The target was an acetyltransferase from Paenibacillus.

Target sequence: MSLRKRLVIVGAGVLGKQVWCWANDTPCNSKDWDSVVFINDEIENAQKELYNSNIPGLIISTIDDYAPQCNDVCICAIVQPKRKLNVVEQLEKEGAEFINIFHPTAIIGKGCRLGTGIILCPYTVLTVNVTLGSHVIVDIASSIGHDSKIGEGVTIDSHCDITGYCEIQRGSFIGAGTSVLPNSIVEENAEVCAGSVVLKKVRANRMVIGNPAYYVDKKVLEYK

Starting minibinder sequence: SLLERRLAANMEQAQVHAQRISKAVKNGETSVNGVPLEERVKRLQRTLKTVQKIVEDMEKAAQ

This is the structural model for those sequences.
Amino acid sequence: MSLRKRLVIVGAGVLGKQVWCWANDTPCNSKDWDSVVFINDEIENAQKELYNSNIPGLIISTIDDYAPQCNDVCICAIVQPKRKLNVVEQLEKEGAEFINIFHPTAIIGKGCRLGTGIILCPYTVLTVNVTLGSHVIVDIASSIGHDSKIGEGVTIDSHCDITGYCEIQRGSFIGAGTSVLPNSIVEENAEVCAGSVVLKKVRANRMVIGNPAYYVDKKVLEYK
Amino acid sequence: SLLERRLAANMEQAQVHAQRISKAVKNGETSVNGVPLEERVKRLQRTLKTVQKIVEDMEKAAQ
């Protein structure tokens, strides 16, 4: 008799709680796991918060101390791309197996190429010939236009419109309500603040905001 | 109870840590999956401290 799988959600924050709900609300015949647990940087307060939210998922370990069991499958629900990439690399070295979690309302068009560890939240749309790298998060109601390529660990927040022939490179963050115009490139580890309209290019490690988007210094946006 | 579930989960984690350490020592290895054996021992030690704390909390709840 083969062991039934246990889904391990990495991160017990807002996205992790939602993934827990979807993982338990998906029809049993379509899922590979029969239990769902968390790992999280902090246990005591996070466990109390889960209980108070009527989410009886157990936090079984800190992320740093977690030891994958042979029947564990993982999904990383950490939204910040740099932290997410560090954590998934650590866990993959430990032998953790990552899976995809697609909400039933997500639409995936023809010709898409998908890595592992991907989260597609409700009402997301991948159109035609879209490539998603591993550990990409596409949050609620975002769409990705034809022939666009989304790099590893990218997080696209809610209600974004990534149009056709776009490239969003590894580790970038696309803030809620952003439009990325056709043929645009968002380079590695760039951050596009909420509500932006990207016309052509965002340089690596830079932050932009606005319509049209312009470069800003992260220190200016952090209140002192 | 939540304490009983936490105890069981932490005991399972401790067992996995111990098995990885035991296998590495048996094979003469100084690291497991790129992590030094010393760090693996520290992870086990932290897990065991958590188990002890849970047992103490269970004892207090029984009073």

All structures and binding effects described here came from computational prediction, and none was measured.

Introducing H17F into the starting design, the first parent, sharply lowered predicted binding. H17, on the binder's first helix, had hydrogen-bonded to the backbone of target D65, and the mutant could not be placed reliably on the target. Phenylalanine retains a flat ring but lacks histidine's nitrogens, so the likely cause was the loss of that bond, perhaps compounded by the extra bulk.

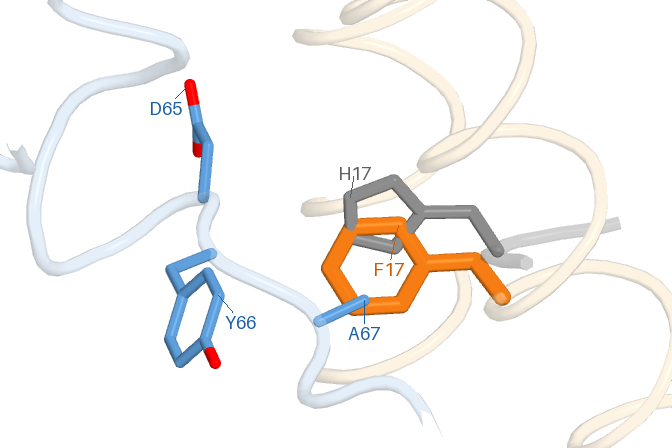
H17F near target D65, Y66 and A67, with the old side chain in gray, the new one in orange and target residues in blue. These views use one predicted model apiece and draw its polar contacts as dashes; the text counts only contacts that most of the models share.

With R6E installed, the design was predicted to be an inferior binder. The binder's R6, on helix 1, had only grazed target L58, yet the mutant had no dependable binding mode. So faint a contact did not explain the drop, although the new negative charge may have been unwelcome near target E44.

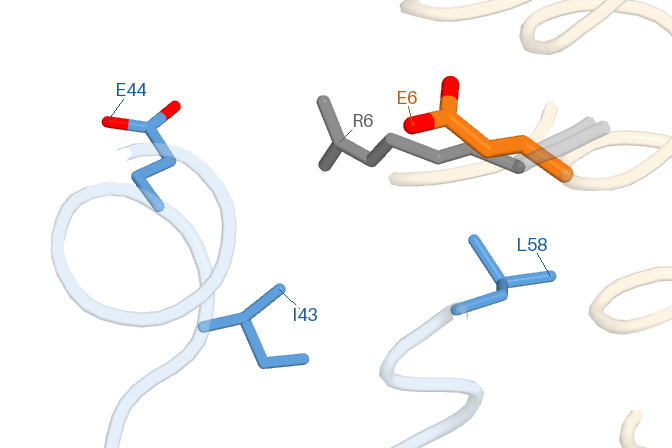
Binder mutation R6E beside target I43, E44 and L58.

What R43N did was reduce predicted binding. From helix 2 of the binder, R43 had hydrogen-bonded to the backbone of target D64, rested against target D65 and formed a salt bridge with target E94. Asparagine only brushed D64 and D65, apparently lacking the length and positive charge to engage this acidic patch.

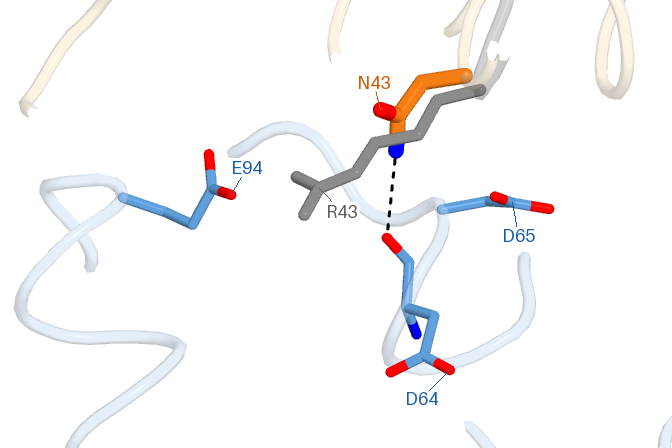
R43N with target D64, D65 and E94.

R43Y, compared with the parent, produced far looser predicted binding. No trustworthy complex emerged to show what became of the arginine's contacts with target D64, D65 and E94. Tyrosine is large and can donate a hydrogen bond, but its rigid, neutral ring was probably a poor substitute for a flexible chain with a charged tip.

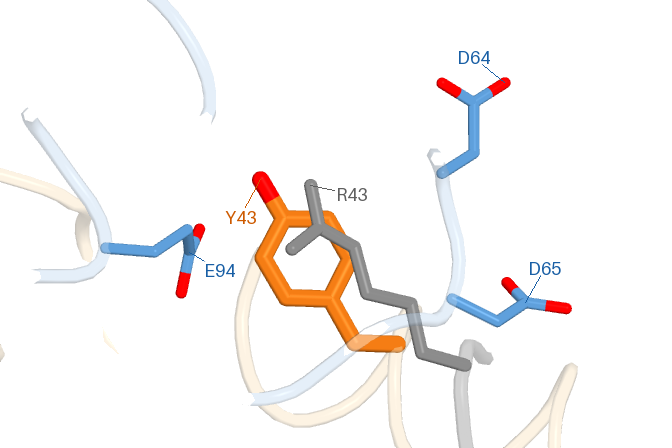
R43Y alongside target D64, D65 and E94.

The binder was next modified through Q13M, and its predicted affinity held roughly steady. Q13, on helix 1, had lain against target A67 and hydrogen-bonded to its backbone. Methionine gave up the bond and packed against target Y66 as well as A67.

Elsewhere, binder R20 moved its hydrogen bond from the backbone of target E94 to that of P68, binder V35 met target E94, and binder R43 bonded to the backbone of target Y66. Binder E12 lost its hydrogen bond to target Q69, and binder V16 came away from target A67. Gains and losses seemed to cancel, and the mutation was not kept.

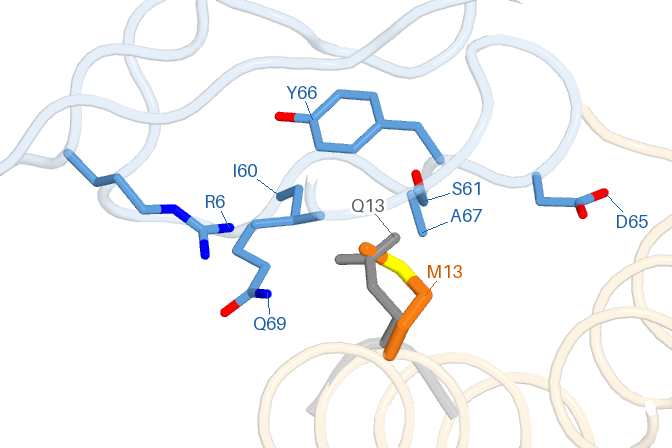
Q13M among target I60, S61, Y66, A67 and Q69.

Introducing R6M raised predicted binding to the target. Where the helix 1 arginine had skimmed target L58, methionine settled against target Q47. Binder Q13 and V35 also gained packing against target S61 and E94, respectively. Binder R20 and R40 lost their salt bridges to target E94, and R20 switched its hydrogen bond from the E94 backbone to that of target P68. Together with R6E, this suggested that the site suited a flexible, nonpolar side chain better than either charge. The mutant became the parent.

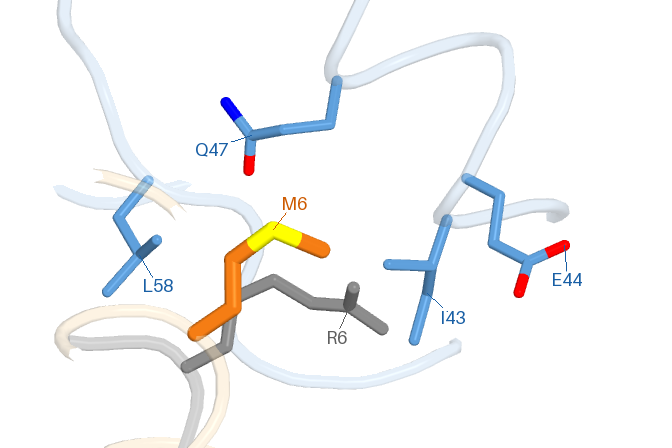
Binder mutation R6M with target I43, E44, Q47 and L58.

With D57R installed, the design proved a poorer binder in the prediction. D57, on helix 2, had sat close to the like charge of target E44, so a charge reversal might have been expected to help. The arginine found no stable partner on the target, however, and the only gain was packing between binder N33 and target E94. The contacts left the decline unexplained.

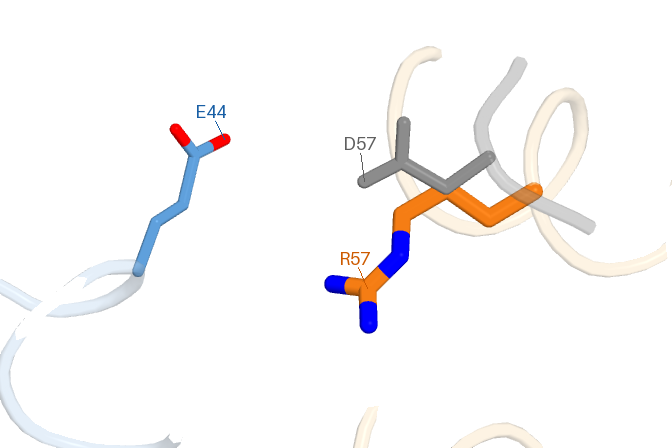
D57R and target E44.

What R43L did was cut predicted binding severely. Leucine could reproduce neither the arginine's hydrogen bond to the backbone of target D64 nor its salt bridge with target E94, and the mutant had no convincing position on the target. Nonpolar bulk alone appeared insufficient at this helix 2 site.

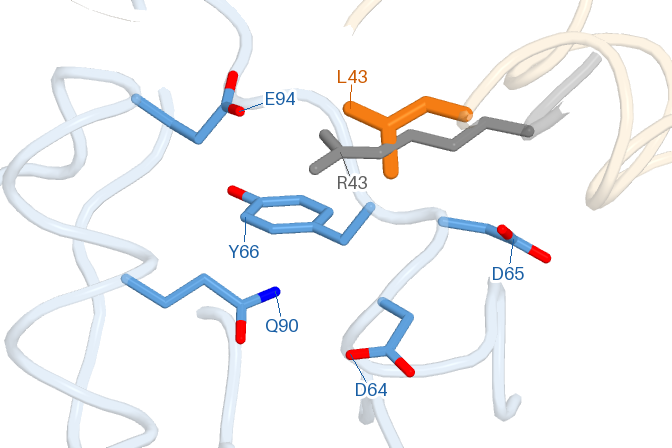
R43L with target D64, D65, Y66, Q90 and E94.

V16R in the binder, set against the parent, produced much looser predicted binding. The helix 1 arginine preserved valine's packing against target A67 and added a hydrogen bond to the backbone of target P68. Binder R20 left that backbone for target E94, and the salt bridges from binder R20 and R40 to E94 returned. Meanwhile, binder M6 and V35 lost their packing against target Q47 and E94. The new arginine may have displaced R20 and shifted the interface, though the contacts hardly accounted for so large a loss.

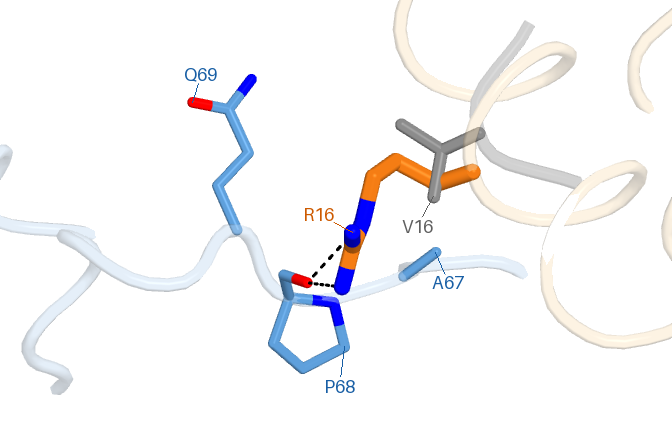
V16R beside target A67, P68 and Q69.

When the binder was modified through G34D, its predicted affinity fell. This position in the loop between the helices made only glancing contact with target K93, before and after. Binder R20 and R40 again paired with target E94, while binder M6, Q13 and R20 lost their contacts with target Q47, S61 and P68, respectively. Glycine allows backbone shapes that other residues resist, so aspartate may have altered the loop and with it the seating of helix 1.

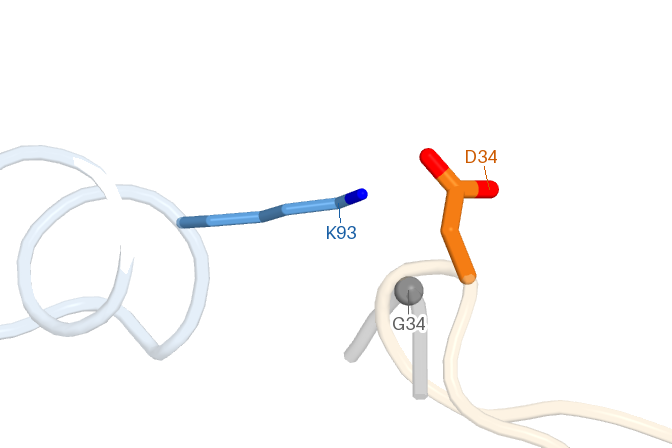
G34D near target K93.

Introducing R43G greatly lowered predicted binding. No side chain remained to reach target D64, D65 or E94, and the complex could not be modelled with confidence. Glycine may also have destabilized helix 2, but the shortcoming it shared with asparagine, tyrosine and leucine was the absence of a long, positively charged side chain.

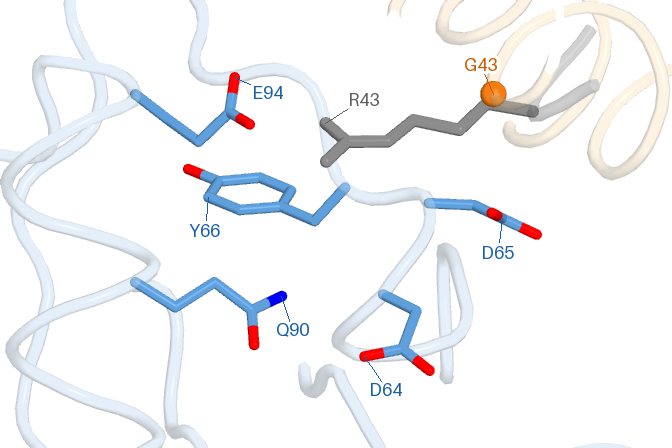
R43G with target D64, D65, Y66, Q90 and E94.

With R46A installed, the design was predicted to be a far inferior binder. R46, about a turn along helix 2 from R43, had both leaned on target D65 and formed a salt bridge with it. Alanine is short and uncharged, and the mutant lacked a reliable bound arrangement. The acidic patch therefore seemed to need this arginine too.

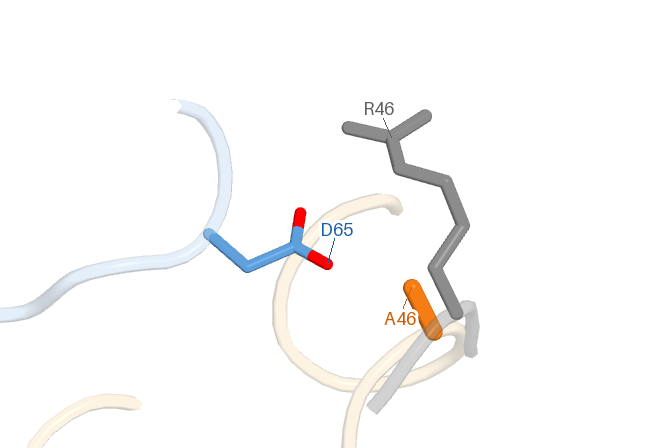
R46A and target D65.

What R5H did, basically, was leave predicted binding as it was. Histidine lay against target L58 as the helix 1 arginine had, and binder Q13 picked up packing against target I60. Either a ring or the hydrocarbon stretch of arginine could apparently cover the leucine. The parent retained R5.

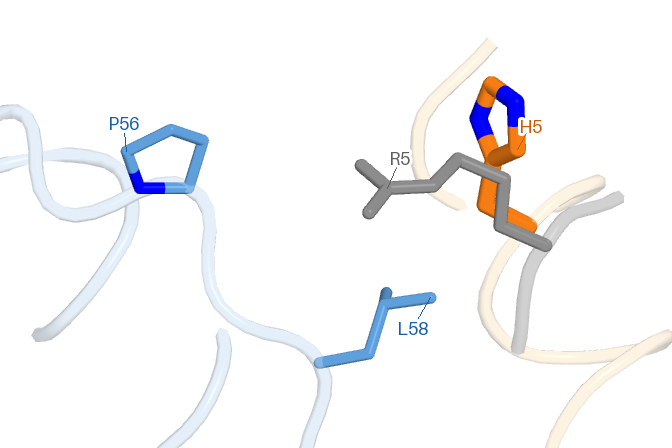
R5H beside target P56 and L58.

E12L, compared with the parent, produced far weaker predicted binding. E12, on the binder's first helix, had formed a salt bridge with the target's R6, and with leucine in its place the binder's position became uncertain. Offering a nonpolar group to that arginine probably removed an attraction that helped align the helix.

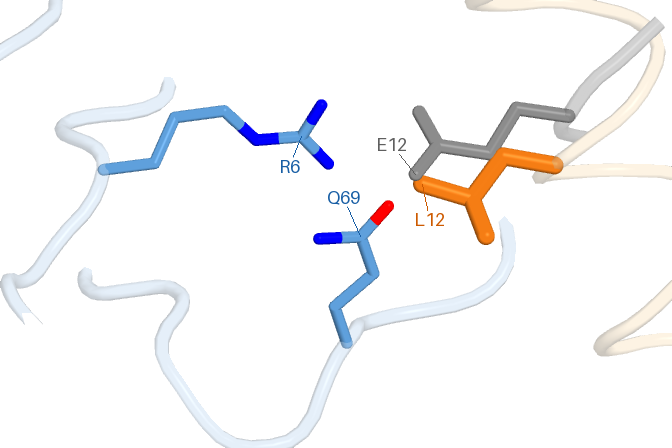
E12L with target R6 and Q69.

The same position was then modified through E12Q, and predicted affinity fell, though less steeply. Glutamine only brushed target R6 and Q69. Binder M6, R20 and V35 lost their contacts with target Q47, P68 and E94, respectively, as binder R20 and R40 resumed their salt bridges to E94. Because glutamine nearly matches glutamate in shape, the result pointed to the negative charge as the useful feature.

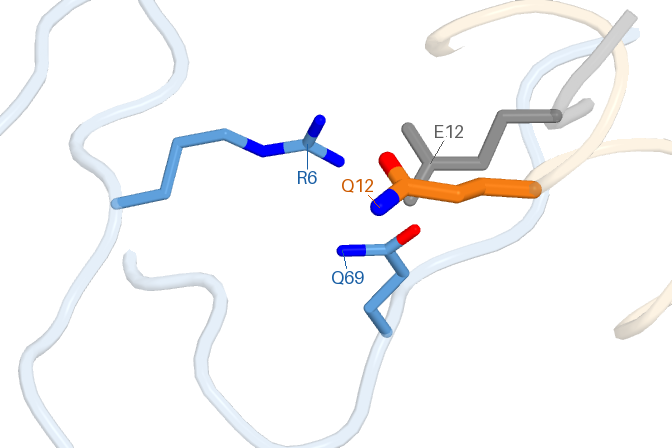
E12Q with target R6 and Q69.

Introducing Q13M, this time into the parent carrying R6M, raised predicted binding. Glutamine had touched target S61 and hydrogen-bonded to the backbone of target A67, whereas methionine stretched across S61, Y66 and A67. Binder R43 gained a hydrogen bond to the backbone of target Y66, and binder V16 lost its packing against A67.

The same mutation had made little difference in the starting design. Here methionine also reached S61 and less was given up elsewhere, which may have tipped the balance. The double mutant became the parent.

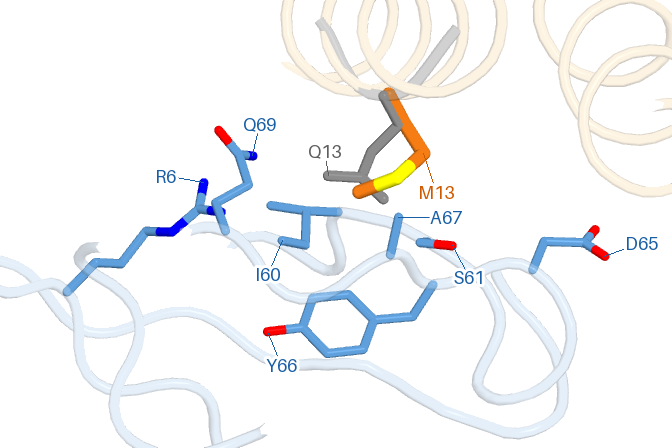
Q13M among target I60, S61, Y66, A67 and Q69.

With N10H installed, the design was predicted to be a superior binder. N10, on helix 1, had scarcely reached target I43 and I60. Histidine packed against both and hydrogen-bonded to the backbone of target I59. Its ring plausibly filled a gap beside the isoleucines while a ring nitrogen satisfied the polar backbone. N10H joined R6M and Q13M in the parent.

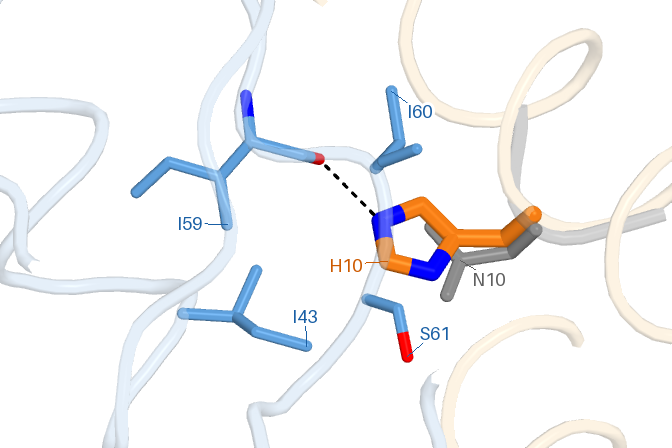
N10H with target I43, I59, I60 and S61.

What R46E did was reduce predicted binding drastically. The helix 2 glutamate still lay against target D65, but the salt bridge was gone and like charges now faced each other, the probable cause of the loss. Binder R5 also lost a hydrogen bond to the backbone of target P56. A new bond from binder H10 to the backbone of target I60 and a salt bridge from binder R40 to target E94 did not compensate.

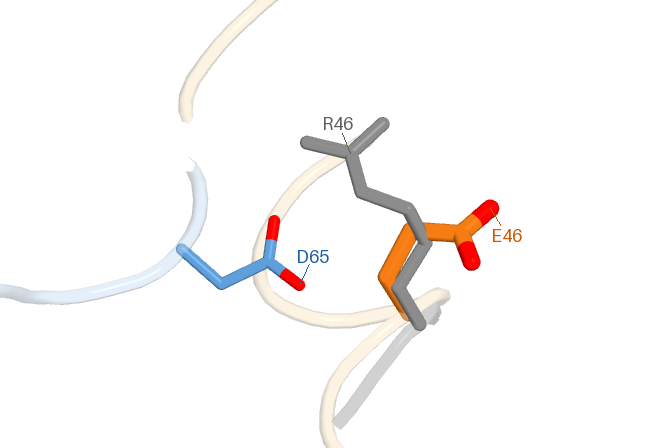
R46E and target D65.

The best design overall carried R6M, N10H and Q13M. It was predicted to bind far better than the starting design, and its interface was modelled with confidence.

Final sequence: SLLERMLAAHMEMAQVHAQRISKAVKNGETSVNGVPLEERVKRLQRTLKTVQKIVEDMEKAAQ

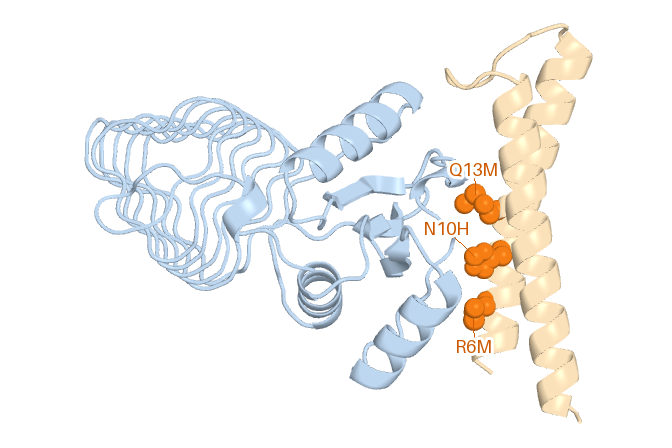
The whole final complex, with the target in pale blue, the binder in pale orange and the side chains that differ from the start as orange spheres.

Overall, the predictions favored a binder that met the target's acidic patch of D64, D65 and E94 with arginines at positions 43 and 46. Every replacement tried there lowered predicted binding. On helix 1, they favored a hydrogen-bonding histidine at 17 for the backbone of target D65, and a negative charge at 12 near target R6, although that salt bridge was not among the final model's contacts.

The predicted gains came from fuller packing along helix 1: methionine at 6 against target Q47, histidine at 10 against target I43 and I60 and the backbone of I59, and, once M6 was present, methionine at 13 across target S61, Y66 and A67. Binder position 5 accepted either arginine or histidine against target L58.

The predictions argued against glutamate at binder positions 6 and 46, arginine in place of the compact V16 or of D57, and aspartate in place of the loop's G34. Extra salt bridges were not a reliable guide either: those from binder R20 and R40 to target E94 vanished with R6M and returned only in mutants predicted to bind worse.